A site that places nonpolar and aromatic side chains on β-strands beside polar, charged loops poses a double problem: a binder must cover the greasy surface while satisfying the polar groups it takes away from water. Here the site belonged to a secretion system C-terminal sorting domain-containing protein from a Bacteroidales bacterium, and the binder was a 125-residue nanobody.

Target sequence, possibly one domain of the protein: MQSNSVMVLVLNNTLYVNLGKIIKRGNLIIHDASGKTIFKEQIEETNYEVIKLDQPQGKYWITIDSENDLTKKTFHLK

Starting nanobody: QVQLQESGGGLVQAGGSLRLSCAASGRGAILLVMGWFRKAPGKEREFVAAIVWSTGSIYYADSVKGRFAFSRDNAKNTVYLQMNSLKPEDTAVYYCVAIMIPRDPLNRRVMNFYWGQGTQVTVSS

Predicted starting complex, target first:
Amino acid sequence: MQSNSVMVLVLNNTLYVNLGKIIKRGNLIIHDASGKTIFKEQIEETNYEVIKLDQPQGKYWITIDSENDLTKKTFHLK
Amino acid sequence: QVQLQESGGGLVQAGGSLRLSCAASGRGAILLVMGWFRKAPGKEREFVAAIVWSTGSIYYADSVKGRFAFSRDNAKNTVYLQMNSLKPEDTAVYYCVAIMIPRDPLNRRVMNFYWGQGTQVTVSS
Repeated sequence: MQSNSVMVLVLNNTLYVNLGKIIKRGNLIIHDASGKTIFKEQIEETNYEVIKLDQPQGKYWITIDSENDLTKKTFHLK
Repeated sequence: QVQLQESGGGLVQAGGSLRLSCAASGRGAILLVMGWFRKAPGKEREFVAAIVWSTGSIYYADSVKGRFAFSRDNAKNTVYLQMNSLKPEDTAVYYCVAIMIPRDPLNRRVMNFYWGQGTQVTVSS
């Protein structure tokens, strides 16, 4: 059980991502159902990201890749 | 310091109604989202309804659309959840949630999900 788990709330096409801890350096990557990368950004000195996605409804994956931690979560756009 | 005050839970027969409220208070924070999640025994916490504060856009989980109505009072930083046509499946602890960032520019990179204490809603058949 992770005490600093990532939480993702999706409201329409906007993701509110709590990273669970302050990440000094890392990458946030979103893939669609086919495995195609549709969004990538660097994480710098923050514990959250707010991301607007202009993408079709469906299932997606978010990956948070930081120095000592890799987290994957699924989410749906409706 | 941010505080959430919830009220309105209780026991009601199936088909009945309840109204939940949640007031957010505190200085030094910018409110982005307010809403409701619920936790039933043996199930994971699930999204119910929320509002994006700046736009006023309201979103519902599919399981409650048409039965629950979300509203807010901007002056009081308060949200309400009118729950109609209640079913036994709606039995859960309902949690108010607020997503906020600090007003202080030096702390703008710190976003928090603030949770209320929860209020029990029990729907008897």

All structures and effects on binding were computed, not measured. Numbering is sequential along each chain rather than by an antibody scheme, and every mutation was in the nanobody.

In the starting model, nanobody residues V33, F37, F47, A50, V52 and Y59 covered target L9, L11, N12 and Y16, while D62 formed a salt bridge with target K78. CDR3 reached target Y16, N18 and T46 to Y48, and framework W115 rested on target M7. This design was the first lead.

## Variant 1: I101Y

CDR3 residue I101, which lay against target Y48, became tyrosine. Predicted affinity was essentially unchanged, and the mutation was not kept. Y101 met the same residue, so the ring apparently offered nothing beyond isoleucine.

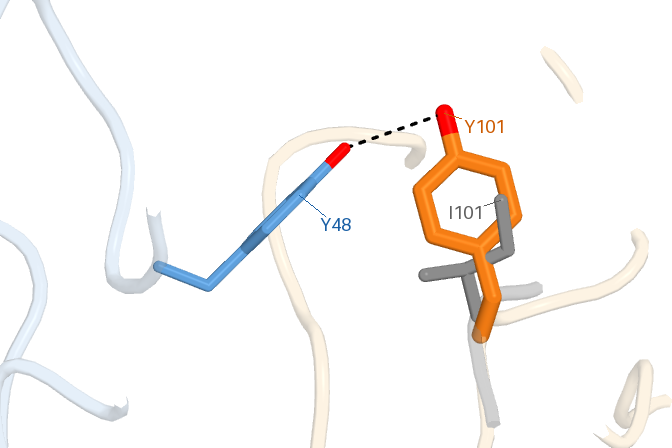
I101Y beside target Y48, with the old side chain gray, the new one orange and target residues blue. Dashes in these pictures mark polar contacts in a single prediction; the discussion ignores those that don't recur across predictions.

## Variant 2: L106G

L106G removed a CDR3 side chain that had no persistent contact with the target. It was predicted to improve binding, and the variant became the current lead. G106 made no steady contact either, but nanobody R109 gained a hydrogen bond to target T46 and packing against Y48, while the nanobody R108 backbone lost its bond to Y48. Glycine's flexibility may have let the loop settle differently.

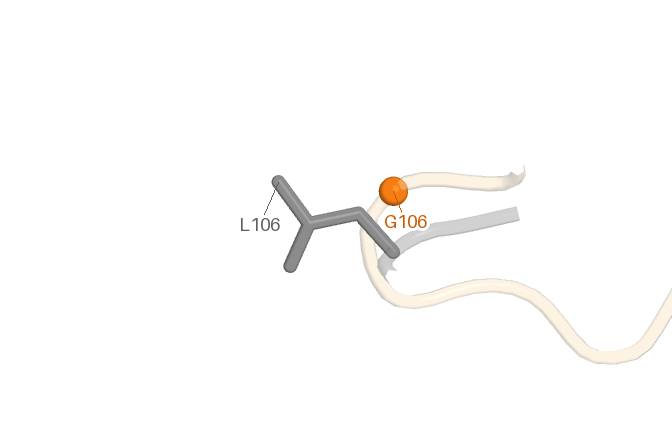
L106G, with no target residue near enough to be drawn.

## Variant 3: R108L

R108 in CDR3, now without a steady target partner, was mutated to leucine. The variant came out level in the prediction and was set aside. L108 leaned on target I22, but this nonpolar contact brought no evident net gain.

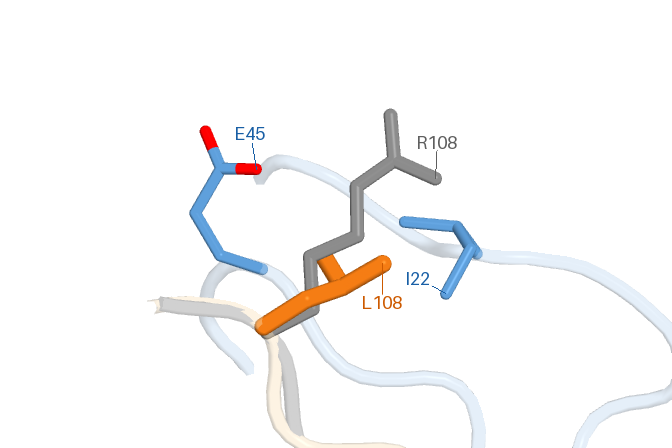
R108L with target I22 and E45.

## Variant 4: D104T

D104T removed a negative charge from a CDR3 position that did not engage the target. Predicted binding hardly moved, so D104 stayed. T104 also remained unengaged, although target E45 gained a salt bridge with nanobody R108 and a main-chain hydrogen bond with nanobody R109. These additions left the neutral result unexplained.

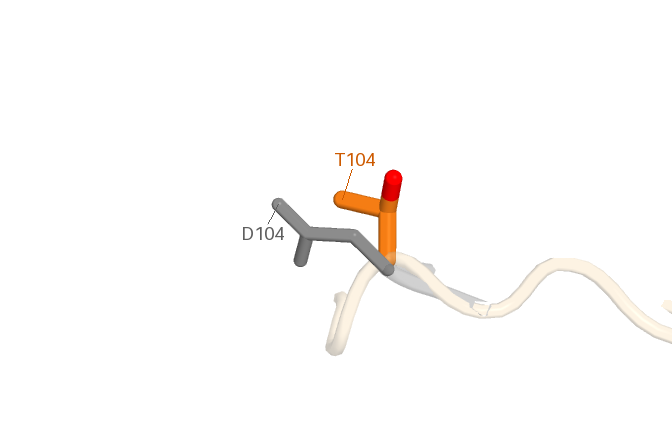
D104T, with no target residue in drawing range.

## Variant 5: V52T

V52 in CDR2, which only grazed target L11 and Y16 in the current lead, became threonine. The variant was a comparable predicted binder and was not adopted. T52 grazed the same pair, suggesting that a hydroxyl could replace a methyl where contact was so light.

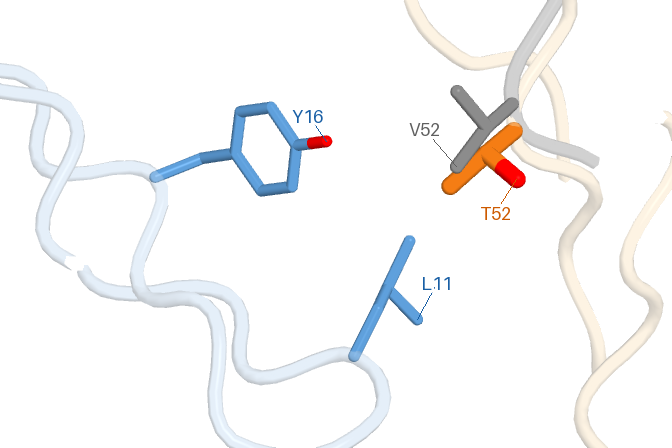
V52T near target L11 and Y16.

## Variant 6: F113W

F113W enlarged a CDR3 ring that lay against target L9, Y16 and N18. Predicted affinity increased, and the mutation joined L106G in the current lead. W113 kept those partners and added target M7, although nanobody R109 lost a hydrogen bond to target T46. The broader indole probably covered the strand surface more completely.

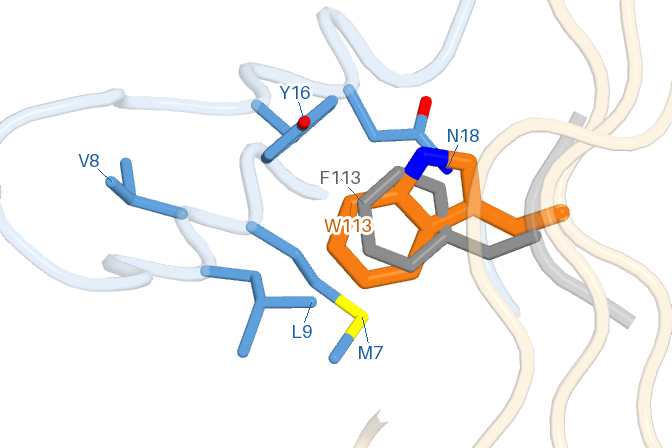
F113W among target M7, V8, L9, Y16 and N18.

## Variant 7: R109H

CDR3 residue R109, which rested on target T46 and hydrogen-bonded to it through the backbone, became histidine. This was predicted to impair binding and was discarded. H109 only brushed target E45, T46 and Y48, and a new contact between nanobody R45 and target M1 did not compensate. The shorter, mostly neutral ring seemed unable to sit against this loop as arginine had.

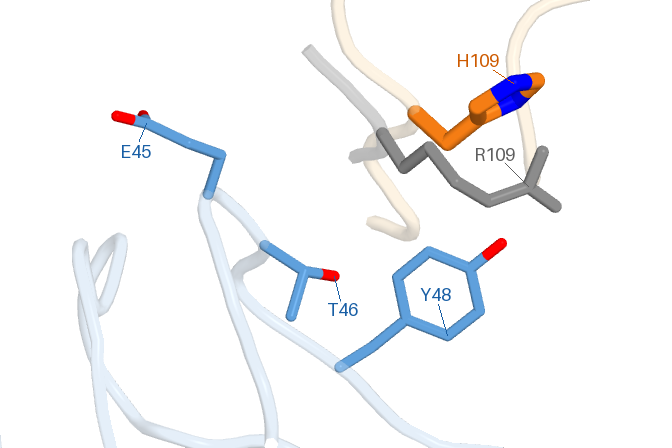
R109H with target E45, T46 and Y48.

## Variant 8: R108N

R108, which by now touched target I22, was replaced with asparagine. The variant came out ahead in the prediction and became the current lead. N108 fitted against both I22 and E45 of the target, and nanobody R109 regained its hydrogen bond to target T46. Since leucine had been neutral in an earlier lead, a compact polar residue may have suited this partly charged spot better than a nonpolar one.

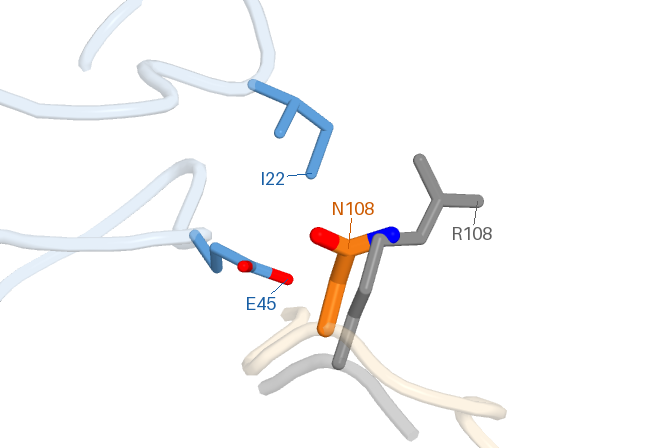
R108N beside target I22 and E45.

## Variant 9: W113F

W113F restored phenylalanine where tryptophan spanned target M7, L9, Y16 and N18. Predicted affinity decreased sharply, and W113 was retained. F113 lost target L9, and a new backbone hydrogen bond from nanobody M111 to target N18 did not offset the change. In both backgrounds phenylalanine reached only one of M7 and L9, suggesting that tryptophan's advantage lay in covering both.

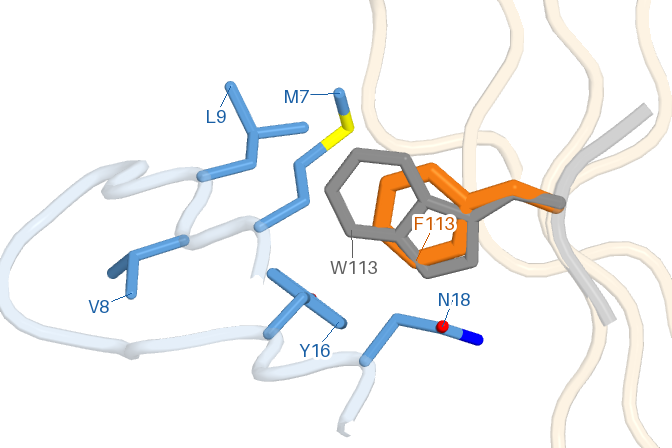
W113F among target M7, V8, L9, Y16 and N18.

## Variant 10: Y59H

Y59 in CDR2, lying against target L11 and N12, was changed to histidine. The prediction showed no appreciable difference, and the current lead stood. H59 preserved both contacts, so a smaller flat ring appeared sufficient.

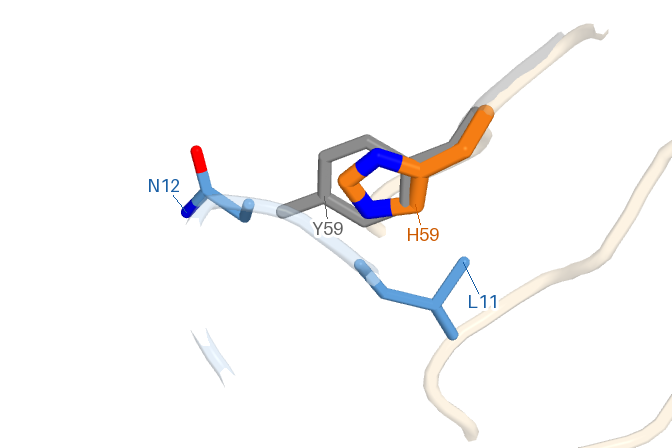
Y59H with target L11 and N12.

## Variant 11: Y59K

Y59K exchanged the same ring over target L11 and N12 for a flexible, charged chain. The variant was a poorer predicted binder and was dropped. K59 still touched L11 and hydrogen-bonded to the target V10 backbone, but no longer lay against N12. Nanobody V52 also moved onto L11, and nanobody S57 bonded to N12. These gains perhaps could not replace the flat surface that tyrosine and histidine shared.

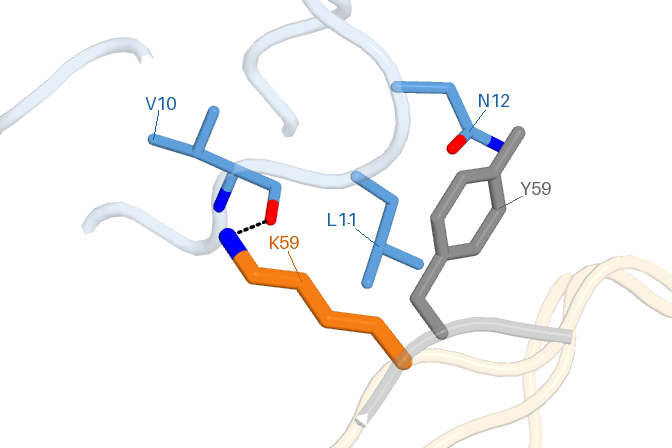
Y59K with target V10, L11 and N12.

## Variant 12: R109A

R109A truncated an arginine that now shared main-chain hydrogen bonds with target E45 and N47, bonded to T46 through backbone and side chain, packed against T46 and Y48, and formed a salt bridge with E49. The mutation was predicted to diminish binding greatly and was rejected. A109 made only glancing contact with target E45, T46 and Y48. Nanobody N108 also lost target I22 and E45, and nanobody N112 lost its bond to target N47. The arginine side chain therefore seemed to hold neighboring parts of CDR3 in place.

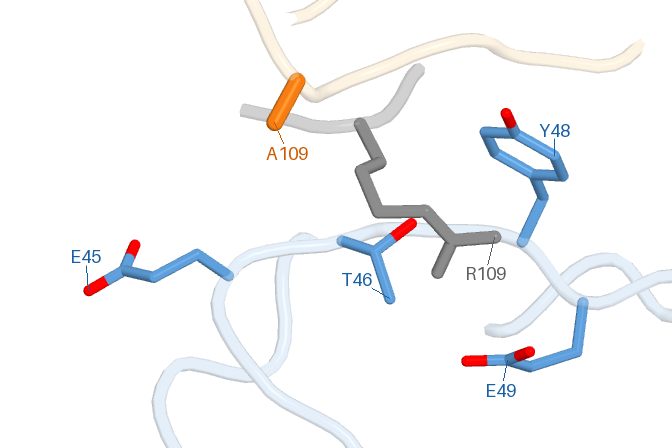
R109A with target E45, T46, Y48 and E49.

## Variant 13: V52T

V52T was tried again in the current lead, where V52 still skimmed target L11 and Y16. Predicted affinity held steady, and valine remained. T52 touched the pair just as lightly, and a new contact between nanobody M111 and target V50 brought no apparent benefit.

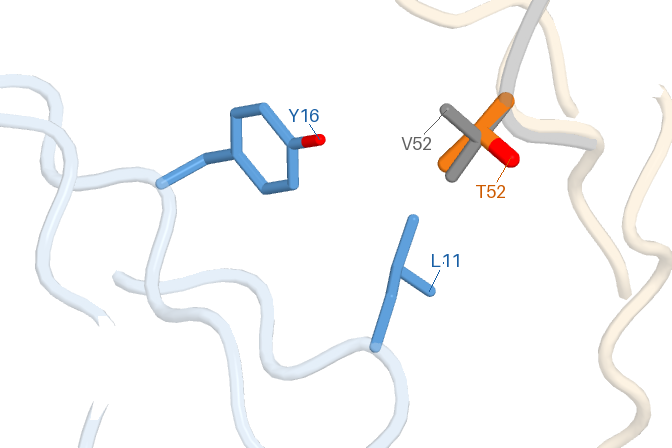
V52T in the later lead, near target L11 and Y16.

## Variant 14: R109Y

R109Y put an aromatic ring in place of the arginine engaging target E45 to E49. The variant came out far behind in the prediction and was not kept. Y109 scarcely reached target N47 and Y48, and nanobody N108 lost target I22 and E45. Bulk alone apparently could not replace arginine's charge and hydrogen bonding.

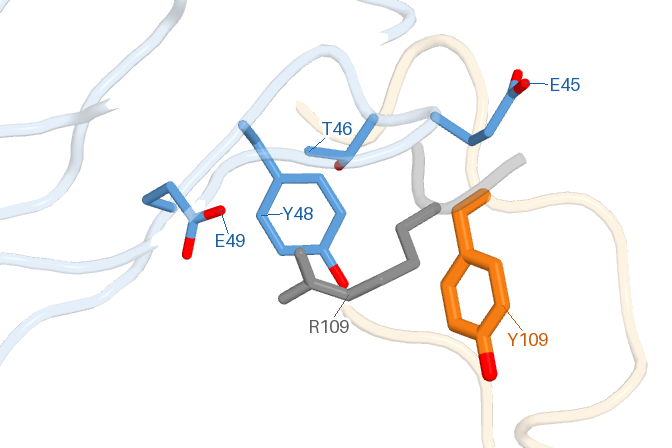
R109Y with target E45, T46, Y48 and E49.

## Variant 15: R109G

R109G removed the side chain that had contacted target T46, Y48 and E49. A large decrease in predicted affinity left the current lead in place. G109 merely brushed target I22 and N47, and nanobody N108 again lost its packing. Although glycine could in principle make the same main-chain bonds, they disappeared, probably because the side chain had positioned the backbone.

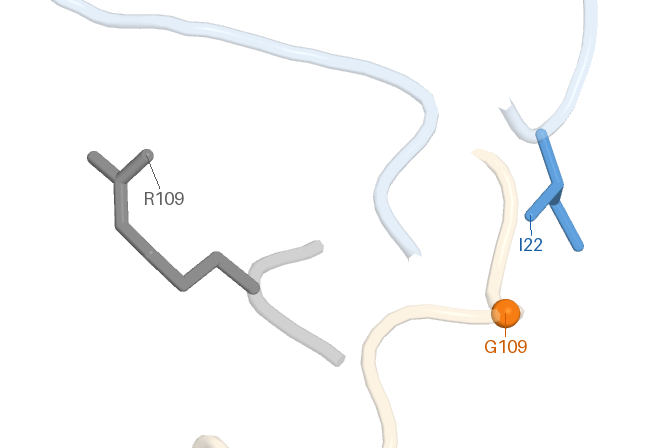
R109G near target I22, with the old binder overlaid on the new pose.

## Variant 16: R109P

R109P introduced proline where arginine's backbone and side chain both engaged target E45 to E49. It was predicted to impair binding severely and was discarded. P109 lightly touched target T46 and Y48, while nanobody N108 lost target E45 and nanobody N112 lost its bond to target N47. Proline lacks both the charge and a backbone NH, though the other substitutions suggested that losing arginine was enough.

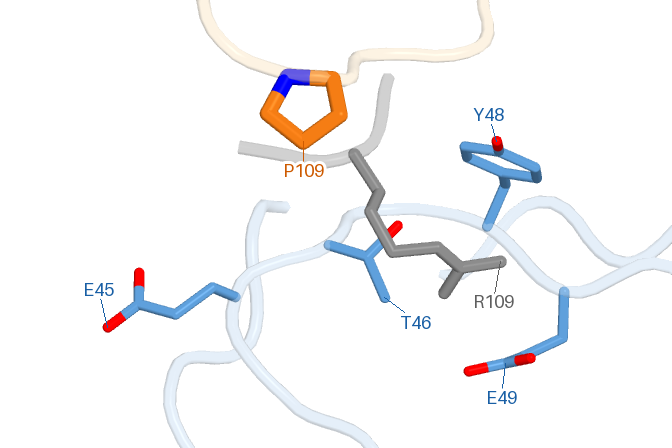
R109P with target E45, T46, Y48 and E49.

## Final design and target preferences

The best design was variant 8, carrying L106G, R108N and F113W. It was a far better predicted binder than the starting nanobody, with moderate confidence in the modelled interface.

Final nanobody: QVQLQESGGGLVQAGGSLRLSCAASGRGAILLVMGWFRKAPGKEREFVAAIVWSTGSIYYADSVKGRFAFSRDNAKNTVYLQMNSLKPEDTAVYYCVAIMIPRDPGNNRVMNWYWGQGTQVTVSS

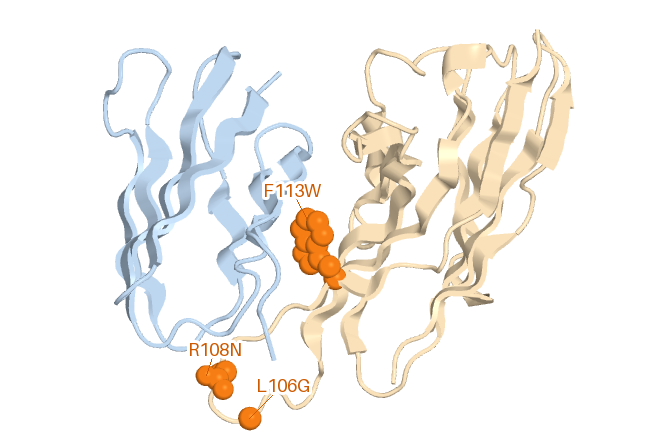
The final complex, with the target pale blue, the nanobody pale orange and side chains that differ from the start as orange spheres.

The predictions favored two CDR3 anchors: arginine at 109, for hydrogen bonds and a salt bridge along target E45 to E49, and tryptophan at 113, to span target M7, L9, Y16 and N18. They also favored a compact polar asparagine at 108, against target I22 and E45, and glycine at 106, which probably acted through loop shape. A flat ring at nanobody position 59 suited target L11 and N12. The nonpolar contacts of nanobody V33, F37, F47, A50 and W115 persisted, as did the salt bridge from D62 to target K78, but none was tested by mutation.

The predictions disfavored every tested replacement of R109, the smaller phenylalanine at 113 and lysine at 59. The mutations tried at 52, 101 and 104 made little difference, and an added contact alone did not reliably increase predicted affinity.